The target was the putative transcriptional regulator YdaS from Escherichia coli.

Target sequence: MKKENYSFKQACAVVGGQSAMARLLGVSPPSVNQWIKGVRQLPAERCPAIERATRGEVLCEELRPDIDWSYLRRSACCSQNMSVKQLNDSNKSSFDHT

Starting antibody Fv, numbered sequentially along each chain: VH: EVQLVQSGAEVKKPGSSVKVSCKASGYTSTSSTDSWVRQAPGQGLEWMGVIYTRFGMPNYAQKFQGRVTITADESTSTAYMELSSLRSEDTAVYYCARTVYTRNDREVYWGQGTLVTVSS VL: NFMLTQPHSVSESPGKTVTISCTRSSGKIEYFDVQWYQQRPGSAPTTVIYEDDKRASGVPDRFSGSIDSSSNSASLTISGLKTEDEADYYCQSSDEYTYGDVFGGGTKLTVL

In silico complex, binder last:
């Protein structure tokens, strides 16, 4: 049995409905409806554009929870990039104890 | 409660333009659309177009493409519909309808209508 | 581009049930949300049903919406008819190609 993609349905509501989402993504309205209803799986490659269209209100992790998004995000965001210059210039900045 | 108040009735000559305003009160939302619908005397509802306020994108019915301009001013919560090159068959009541979306719900509000009469 | 076909008029007695149909000419009706609007004489339209079967705020539960995929149609059902239900009713859905909206021709409901 096909399972509804509730998170993508919410993403559609955030942008102004199914027709608005279809227009924003450049796809047909039936494609959007089929992804909501789970007749077709929402393609993983569309999730970043959907997250951007909702301005982060619906995340890739919600849209396709079966994909290891944390691995992809880890390469972009997981290190704290303390500046060597900031550490050298600090007058005892809070970075001294991290 | 959202209320939509439209500008007053207008009498226009053929070939001129009309600009109808639709001001919302009692609402703040990042996701809404403003649709314009008209109704000729004794006739049904006819969709003219919409603007998706979040993205500033209008979409017009083919019948009105080139004659209609729909805009919105978020700072005043006001939408506008301008119809140019008016003809007698453009005599109608013009309605604005605003759809407000939240994560779990959507509501549609209608303005009171604006009678535009086109006569020579 | 497509059409939504409604009966021109229906009538029924107070207390009875009426169903107003809305048939989509092309594209699958279940792929696009259907709204229903009520317009009483001399008044602006108001929303009765949105997203196929959801009642708008303040609409009595005797109003219901449904979709029939096999006939490619939507229906508005009004049970326990009251004289105040006498109005024109319009369905509305979206176009597959233009992303725009289309209204049905409207149905005049007379309550005897």

All structures and binding effects described here were predicted by computation, and none was measured.

## Mutant 1: heavy-chain M57L and light-chain Y31G

With heavy-chain M57L and light-chain Y31G made together, predicted binding improved. In CDR-H2, Met57 had rested against target Leu24, whereas leucine lay against target Arg23. In CDR-L1, Tyr31 had contacted target Pro30 and hydrogen-bonded to target Gln34, while glycine only grazed that helix.

Elsewhere, heavy-chain Ser31 and Arg54 gained hydrogen bonds to target Ala13 and Arg55, respectively, and heavy-chain Asn104 lost its bond to target Tyr6. Removing the bulky ring may have let the antibody settle differently, but neither replacement could be credited alone. Both were carried forward.

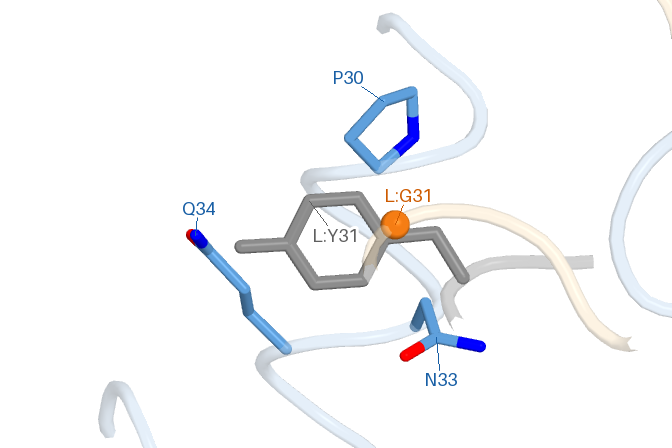
Light-chain Y31G is shown near target Pro30, Asn33 and Gln34, with the old side chain gray, the new one orange and target residues blue. Only one of the repeated predictions is pictured each time, with dashes for its possible hydrogen bonds; the description keeps to bonds found in a majority of the models.

## Mutant 2: heavy-chain Y101T

The thing to know about heavy-chain Y101T was that it greatly weakened the predicted interaction relative to the best design so far. Tyr101 in CDR-H3 had lain across target Ala13, Gly16 and Gly17 and hydrogen-bonded to the Gly16 backbone. Glycines leave the backbone exposed, which suits a flat ring with a polar tip. Threonine was probably too short to cover this surface, although the mutant could not be placed reliably enough to read its contacts. Tyrosine stayed.

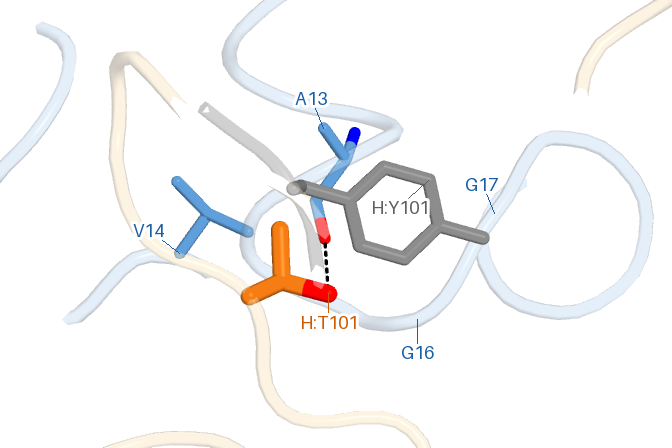
Heavy-chain Y101T is shown with target Ala13, Val14, Gly16 and Gly17.

## Mutant 3: heavy-chain F55L and light-chain E96D

For heavy-chain F55L with light-chain E96D, predicted affinity was lower than for the best design so far. In CDR-H2, Phe55 had touched target Val15, Ala53 and Arg55; leucine kept Val15 and exchanged the others for target Leu24. In CDR-L3, Glu96 had only brushed target Pro29 and Pro30, while aspartate sat against Pro29.

Light-chain Lys54 gained a salt bridge to target Glu4, but that acid also came near light-chain Glu51, and heavy-chain Ser31, Arg54 and Tyr101 lost hydrogen bonds. This mutant alone could not show which replacement was responsible, and the pair was dropped.

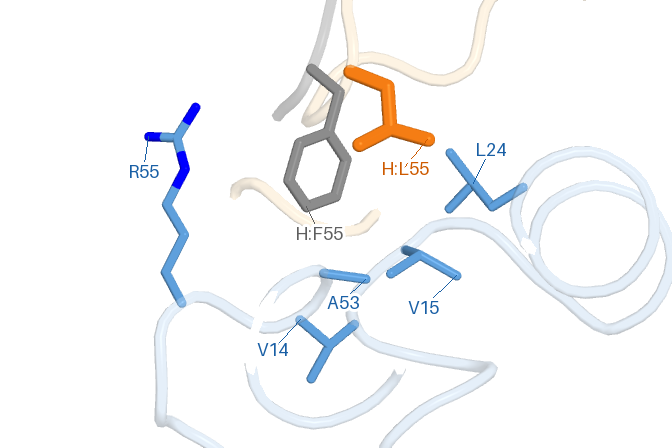
Heavy-chain F55L is shown among target Val14, Val15, Leu24, Ala53 and Arg55.

## Mutant 4: heavy-chain Y101H

The computed verdict on heavy-chain Y101H was that it destabilized binding. Histidine still met target Ala13, but gave up tyrosine's contacts with target Gly16 and Gly17, including the backbone hydrogen bond. Together with the larger loss for threonine, this suggested that a smaller ring could do only part of tyrosine's job. Tyrosine was again retained.

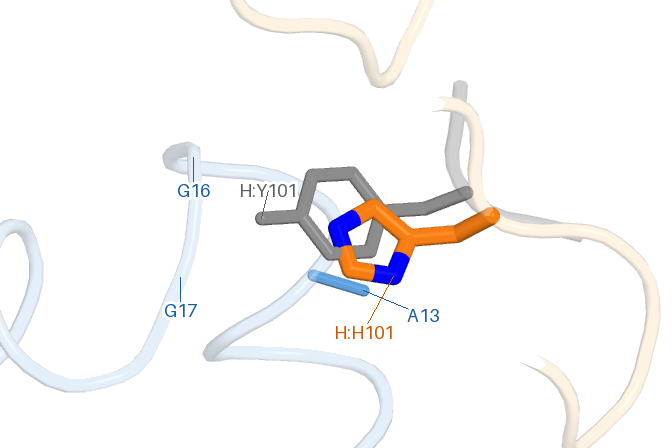
Heavy-chain Y101H is shown beside target Ala13, Gly16 and Gly17.

## Mutant 5: heavy-chain T102I

In the case of heavy-chain T102I, predicted binding suffered. Neither threonine nor isoleucine at this CDR-H3 position kept a steady hold on the target, so direct contacts did not explain the result. Heavy-chain Ser31 and Arg54 lost hydrogen bonds to the target backbone, which hinted at an indirect effect through loop shape. The replacement was discarded.

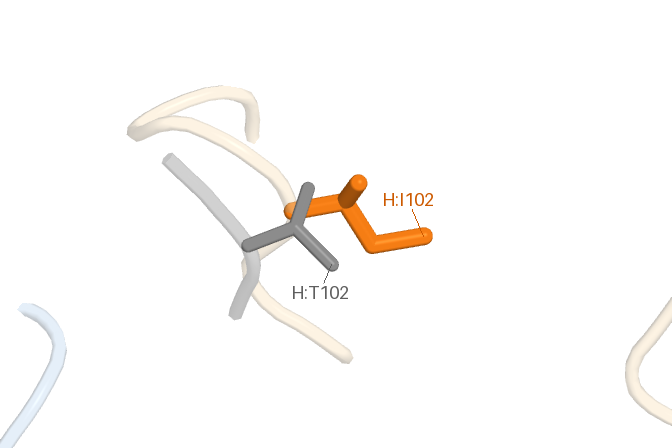
Heavy-chain T102I is shown with no target residue close enough to draw.

## Mutant 6: heavy-chain N104I

Heavy-chain N104I left the predicted interaction about where it was in the best design so far. Asn104 in CDR-H3 had only skimmed target Tyr6, Lys9 and Gln10, and isoleucine made no lasting contact. There was apparently little to lose at this edge of the interface, and the hydrophobic side chain found nothing to cover. Asparagine stayed.

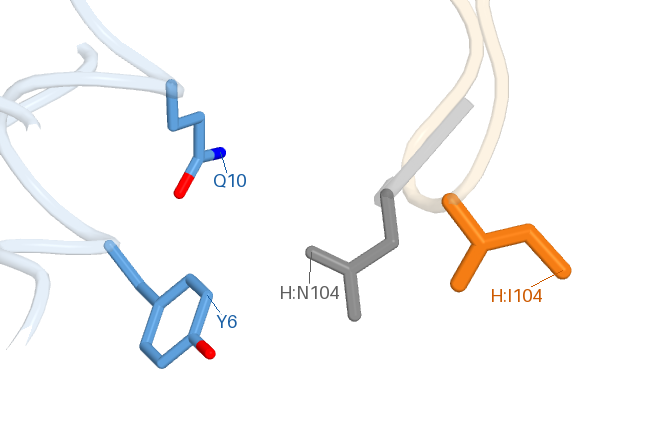
Heavy-chain N104I is shown near target Tyr6 and Gln10.

## Mutant 7: heavy-chain Y52F

Heavy-chain Y52F gave lower predicted affinity than the best design so far. Both rings lay against target Gly16 and Ala20, so the local contacts did not account for the difference. However, hydrogen bonds from heavy-chain Ser31 to target Val14 and from heavy-chain Arg54 to target Thr54 and Arg55 disappeared. The hydroxyl may have helped position the surrounding loops, and tyrosine was kept.

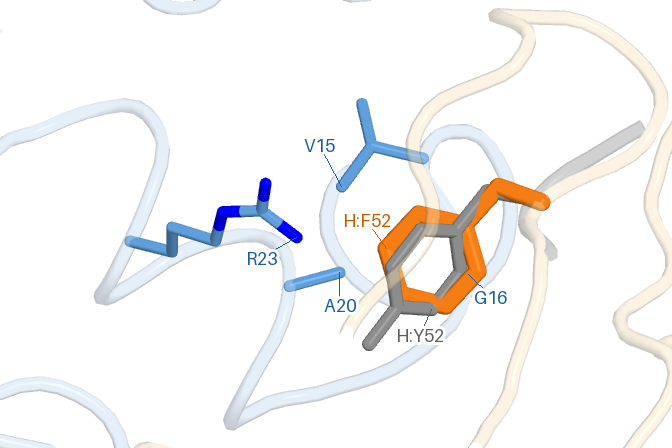
Heavy-chain Y52F is shown with target Val15, Gly16, Ala20 and Arg23.

## Mutant 8: heavy-chain N104V and light-chain E96D

Heavy-chain N104V with light-chain E96D was predicted to be destabilizing for binding. Valine lost asparagine's faint contacts with target Tyr6, Lys9 and Gln10. Aspartate pressed against target Pro30, which glutamate had scarcely reached, while heavy-chain Ser31 and Arg54 lost hydrogen bonds to the target backbone. E96D had now appeared in two unfavorable pairs, which cast suspicion on it without isolating it. Neither replacement was kept.

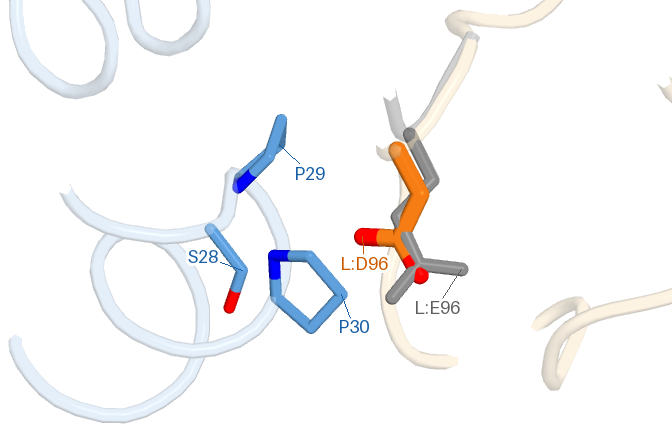
Light-chain E96D is shown beside target Ser28, Pro29 and Pro30.

## Mutant 9: heavy-chain F55V

As for heavy-chain F55V, predicted binding was essentially unaffected. Phenylalanine had leaned on target Val15, Ala53 and Arg55, whereas valine made only glancing contact with target Val15 and Leu24. The aromatic ring therefore seemed dispensable at this hydrophobic patch. With no clear gain, the best design so far kept phenylalanine.

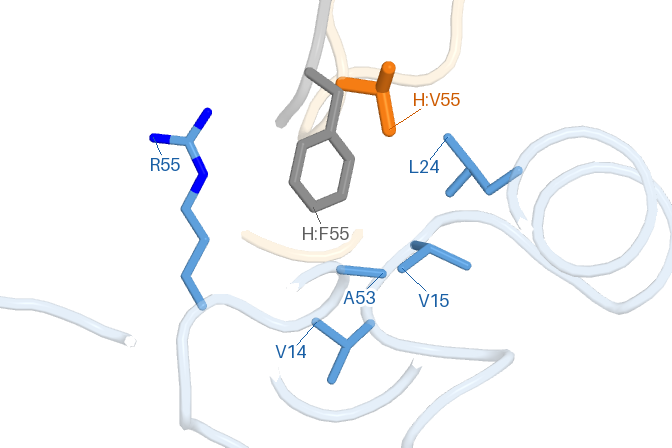
Heavy-chain F55V is shown among target Val14, Val15, Leu24, Ala53 and Arg55.

## Mutant 10: light-chain S94T and E96D

The main point about light-chain S94T with E96D was that the pair weakened the modelled interaction. Ser94 in CDR-L3 had hydrogen-bonded to target Ser19; threonine lost that bond and rested on target Pro29. Aspartate again moved onto target Pro30, and light-chain Phe32 lost its contact with that proline. Threonine's extra methyl group may have turned its hydroxyl away, but its effect could not be separated from that of E96D. Both were dropped.

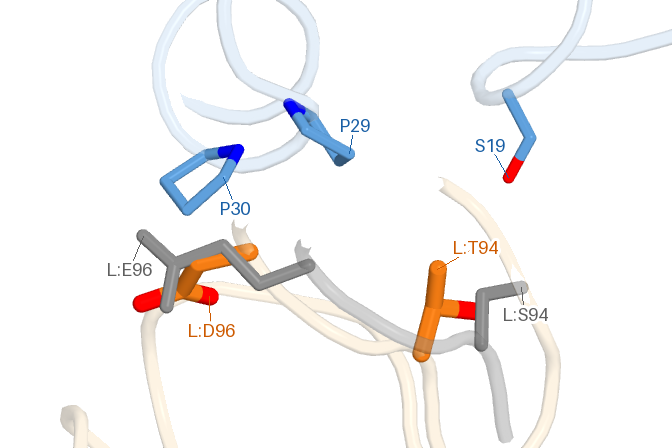
Light-chain S94T and E96D are shown with target Ser19, Pro29 and Pro30.

## Mutant 11: heavy-chain N104V

For heavy-chain N104V alone, predicted affinity was similar to that of the best design so far. Like isoleucine, valine replaced asparagine's marginal contacts with no persistent ones, and it was not adopted.

This pointed to light-chain E96D as the likely liability in mutant 8. The shorter acid may have held its charge against the target's nonpolar proline rings, where it would be poorly solvated.

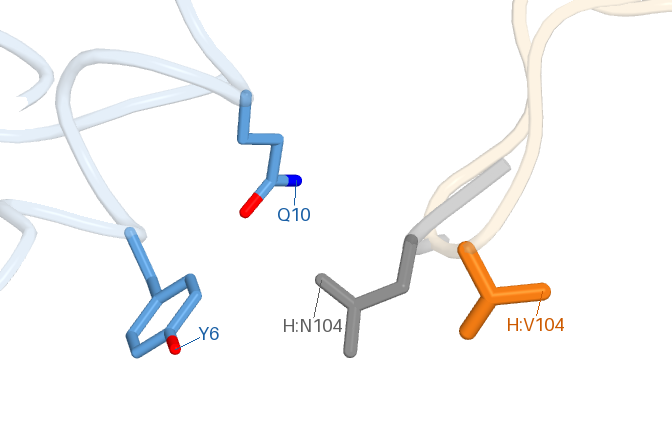
Heavy-chain N104V is shown near target Tyr6 and Gln10.

## Mutant 12: heavy-chain T33N

The computed verdict on heavy-chain T33N was that it stabilized binding. Thr33 in CDR-H1 had simply rested against target Gly16, whereas asparagine hydrogen-bonded to its backbone. An amide reaches farther than threonine's hydroxyl and can both donate and accept hydrogen bonds, which plausibly suited this exposed loop.

The neighboring bonds rearranged as well. Heavy-chain Ser32 engaged the backbone of target Ala13, while heavy-chain Ser31 released target Ala13 and Val14, and heavy-chain Arg54 lost its backbone bond to target Arg55. T33N joined the replacements from mutant 1 in the best design so far.

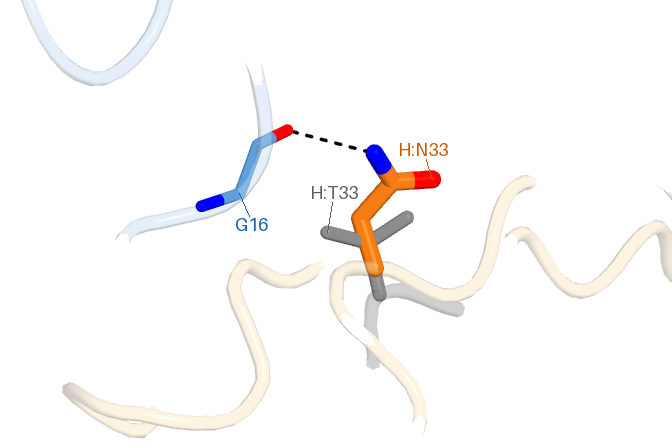
Heavy-chain T33N is shown beside target Gly16.

## Mutant 13: heavy-chain R54Y

With heavy-chain R54Y, predicted binding suffered relative to the updated design. Arg54 in CDR-H2 had formed a salt bridge with target Glu57 and a hydrogen bond to the backbone of target Thr54, despite lying near the positive charge of target Arg55. Tyrosine instead contacted target Val14, Val15 and Arg55 and hydrogen-bonded to target Ala53 and Arg55. These new contacts apparently did not make up for the lost salt bridge, and arginine stayed.

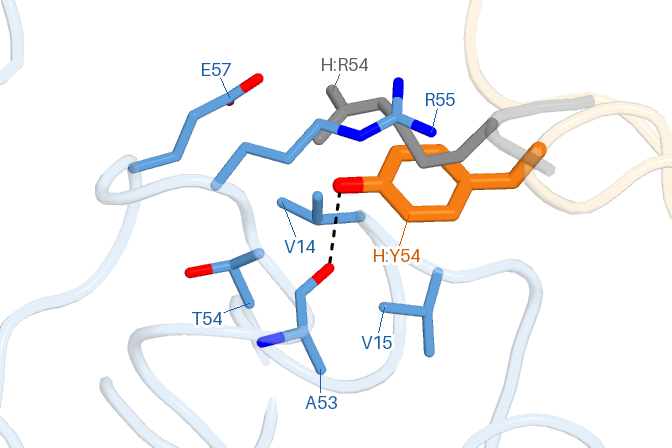
Heavy-chain R54Y is shown with target Val14, Val15, Ala53, Thr54, Arg55 and Glu57.

## Mutant 14: heavy-chain F55Y

The thing to note about heavy-chain F55Y was that it weakened the predicted interaction. In the best design so far, Phe55 lay against target Val15 and Leu24. Tyrosine left both for target Ala53, hydrogen-bonding to its backbone. Satisfying the hydroxyl seemed to draw the ring off the hydrophobic patch at a net cost. The replacement was not kept.

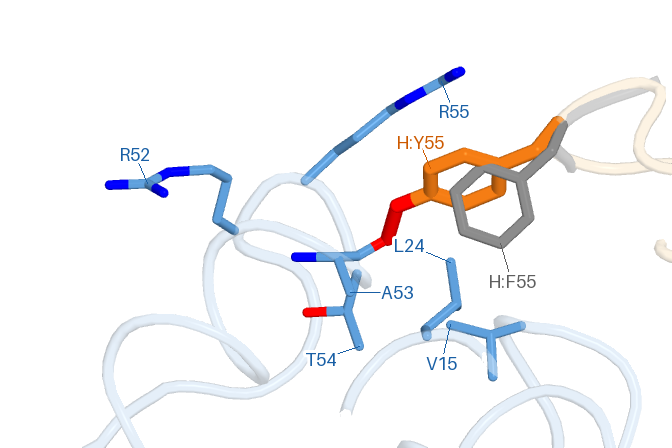
Heavy-chain F55Y is shown with target Val15, Leu24 and the stretch from Arg52 to Arg55.

## Mutant 15: light-chain E96Y

Against the best design so far, light-chain E96Y had lower predicted affinity. Glutamate had hovered at the edge of target Ser28, Pro29 and Pro30, and tyrosine settled onto Ser28 and Pro30. Meanwhile, light-chain Tyr99 lost contact with target Ser19, and heavy-chain Arg54 lost its hydrogen bond to target Thr54. As with aspartate, closer contact here may have disturbed the fit elsewhere. Glutamate remained.

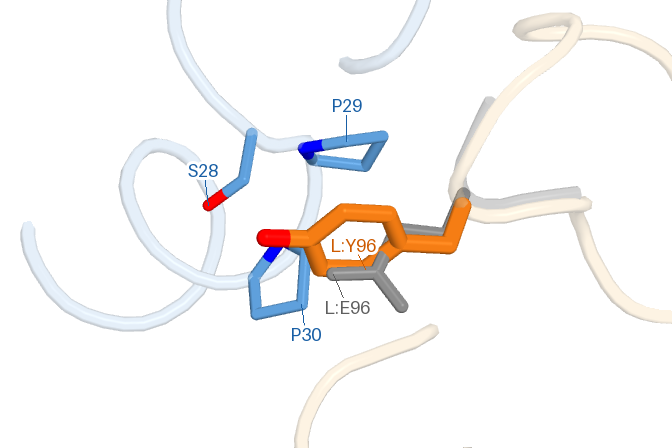
Light-chain E96Y is shown beside target Ser28, Pro29 and Pro30.

## Mutant 16: heavy-chain F55L

Heavy-chain F55L on its own was predicted to be slightly stabilizing for binding. Leucine covered target Val15 and Leu24 as phenylalanine had, while heavy-chain Arg54 lost contacts with target Thr54 and Arg55, so the contacts did not explain the small gain. A flexible aliphatic side chain may have fitted the patch a little more easily. F55L was carried forward.

The same replacement had been part of the unfavorable mutant 3. The contrast again implicated light-chain E96D, although heavy-chain T33N had also been added in between.

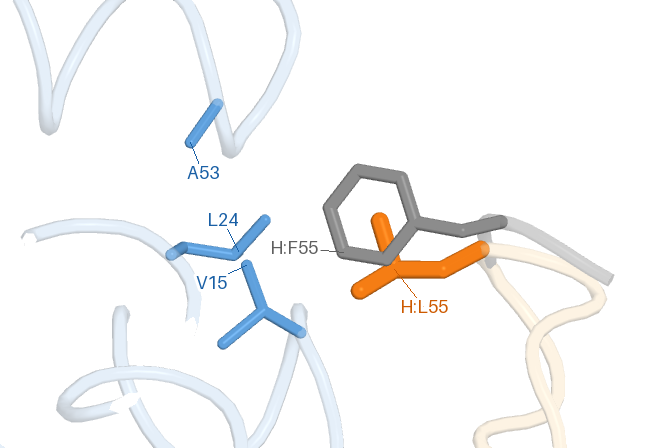
Heavy-chain F55L is shown with target Val15, Leu24 and Ala53.

## The final design

Mutant 16 was the best overall, carrying heavy-chain T33N, F55L and M57L and light-chain Y31G. Its predicted binding was far better than that of the starting antibody, and its interface was modelled with moderate confidence.

Final sequence: VH: EVQLVQSGAEVKKPGSSVKVSCKASGYTSTSSNDSWVRQAPGQGLEWMGVIYTRLGLPNYAQKFQGRVTITADESTSTAYMELSSLRSEDTAVYYCARTVYTRNDREVYWGQGTLVTVSS VL: NFMLTQPHSVSESPGKTVTISCTRSSGKIEGFDVQWYQQRPGSAPTTVIYEDDKRASGVPDRFSGSIDSSSNSASLTISGLKTEDEADYYCQSSDEYTYGDVFGGGTKLTVL

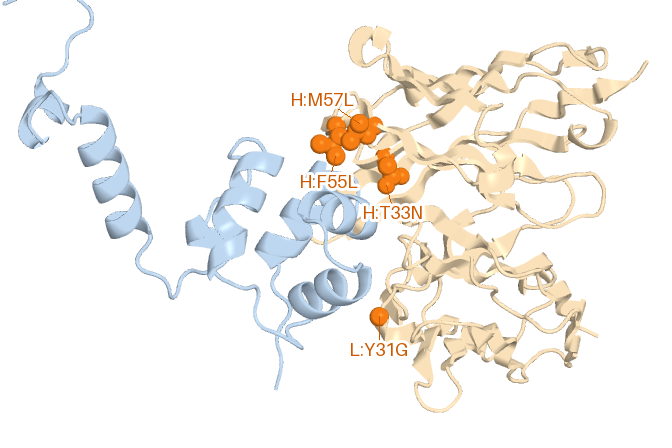
The final complex is shown with the target pale blue, the antibody pale orange and side chains that differ from the start as orange spheres.

## What YdaS wanted from a binder

The predictions favored a heavy chain that engaged the exposed target backbone from Ala13 to Gly17, with hydrogen-bonding side chains at Ser32 and Asn33 and tyrosines at positions 52 and 101. They also favored heavy-chain Arg54 opposite target Glu57, and a nonpolar side chain at heavy-chain position 55, leucine by a small margin, against target Val15 and Leu24. Heavy-chain Leu57 and light-chain Gly31 were supported only as a pair.

In the final model, light-chain Phe32 covered target Pro29 and Pro30, and light-chain Tyr99 lay across target Ser19, Ala22, Arg23 and Pro29. Light-chain Asp33 and Asp52 paired with target Lys37, and light-chain Glu51 with target Lys9. These aromatic and acidic residues appeared well matched, although none was varied.

The predictions argued against shrinking heavy-chain Tyr101, removing the hydroxyl of heavy-chain Tyr52, placing tyrosine at heavy-chain position 54 or 55, or placing isoleucine at heavy-chain position 102. Hydrophobic replacements at heavy-chain position 104 brought no benefit. Light-chain position 96 fared best as a loosely engaged glutamate, since every replacement tried there came with closer contact but weaker predicted binding.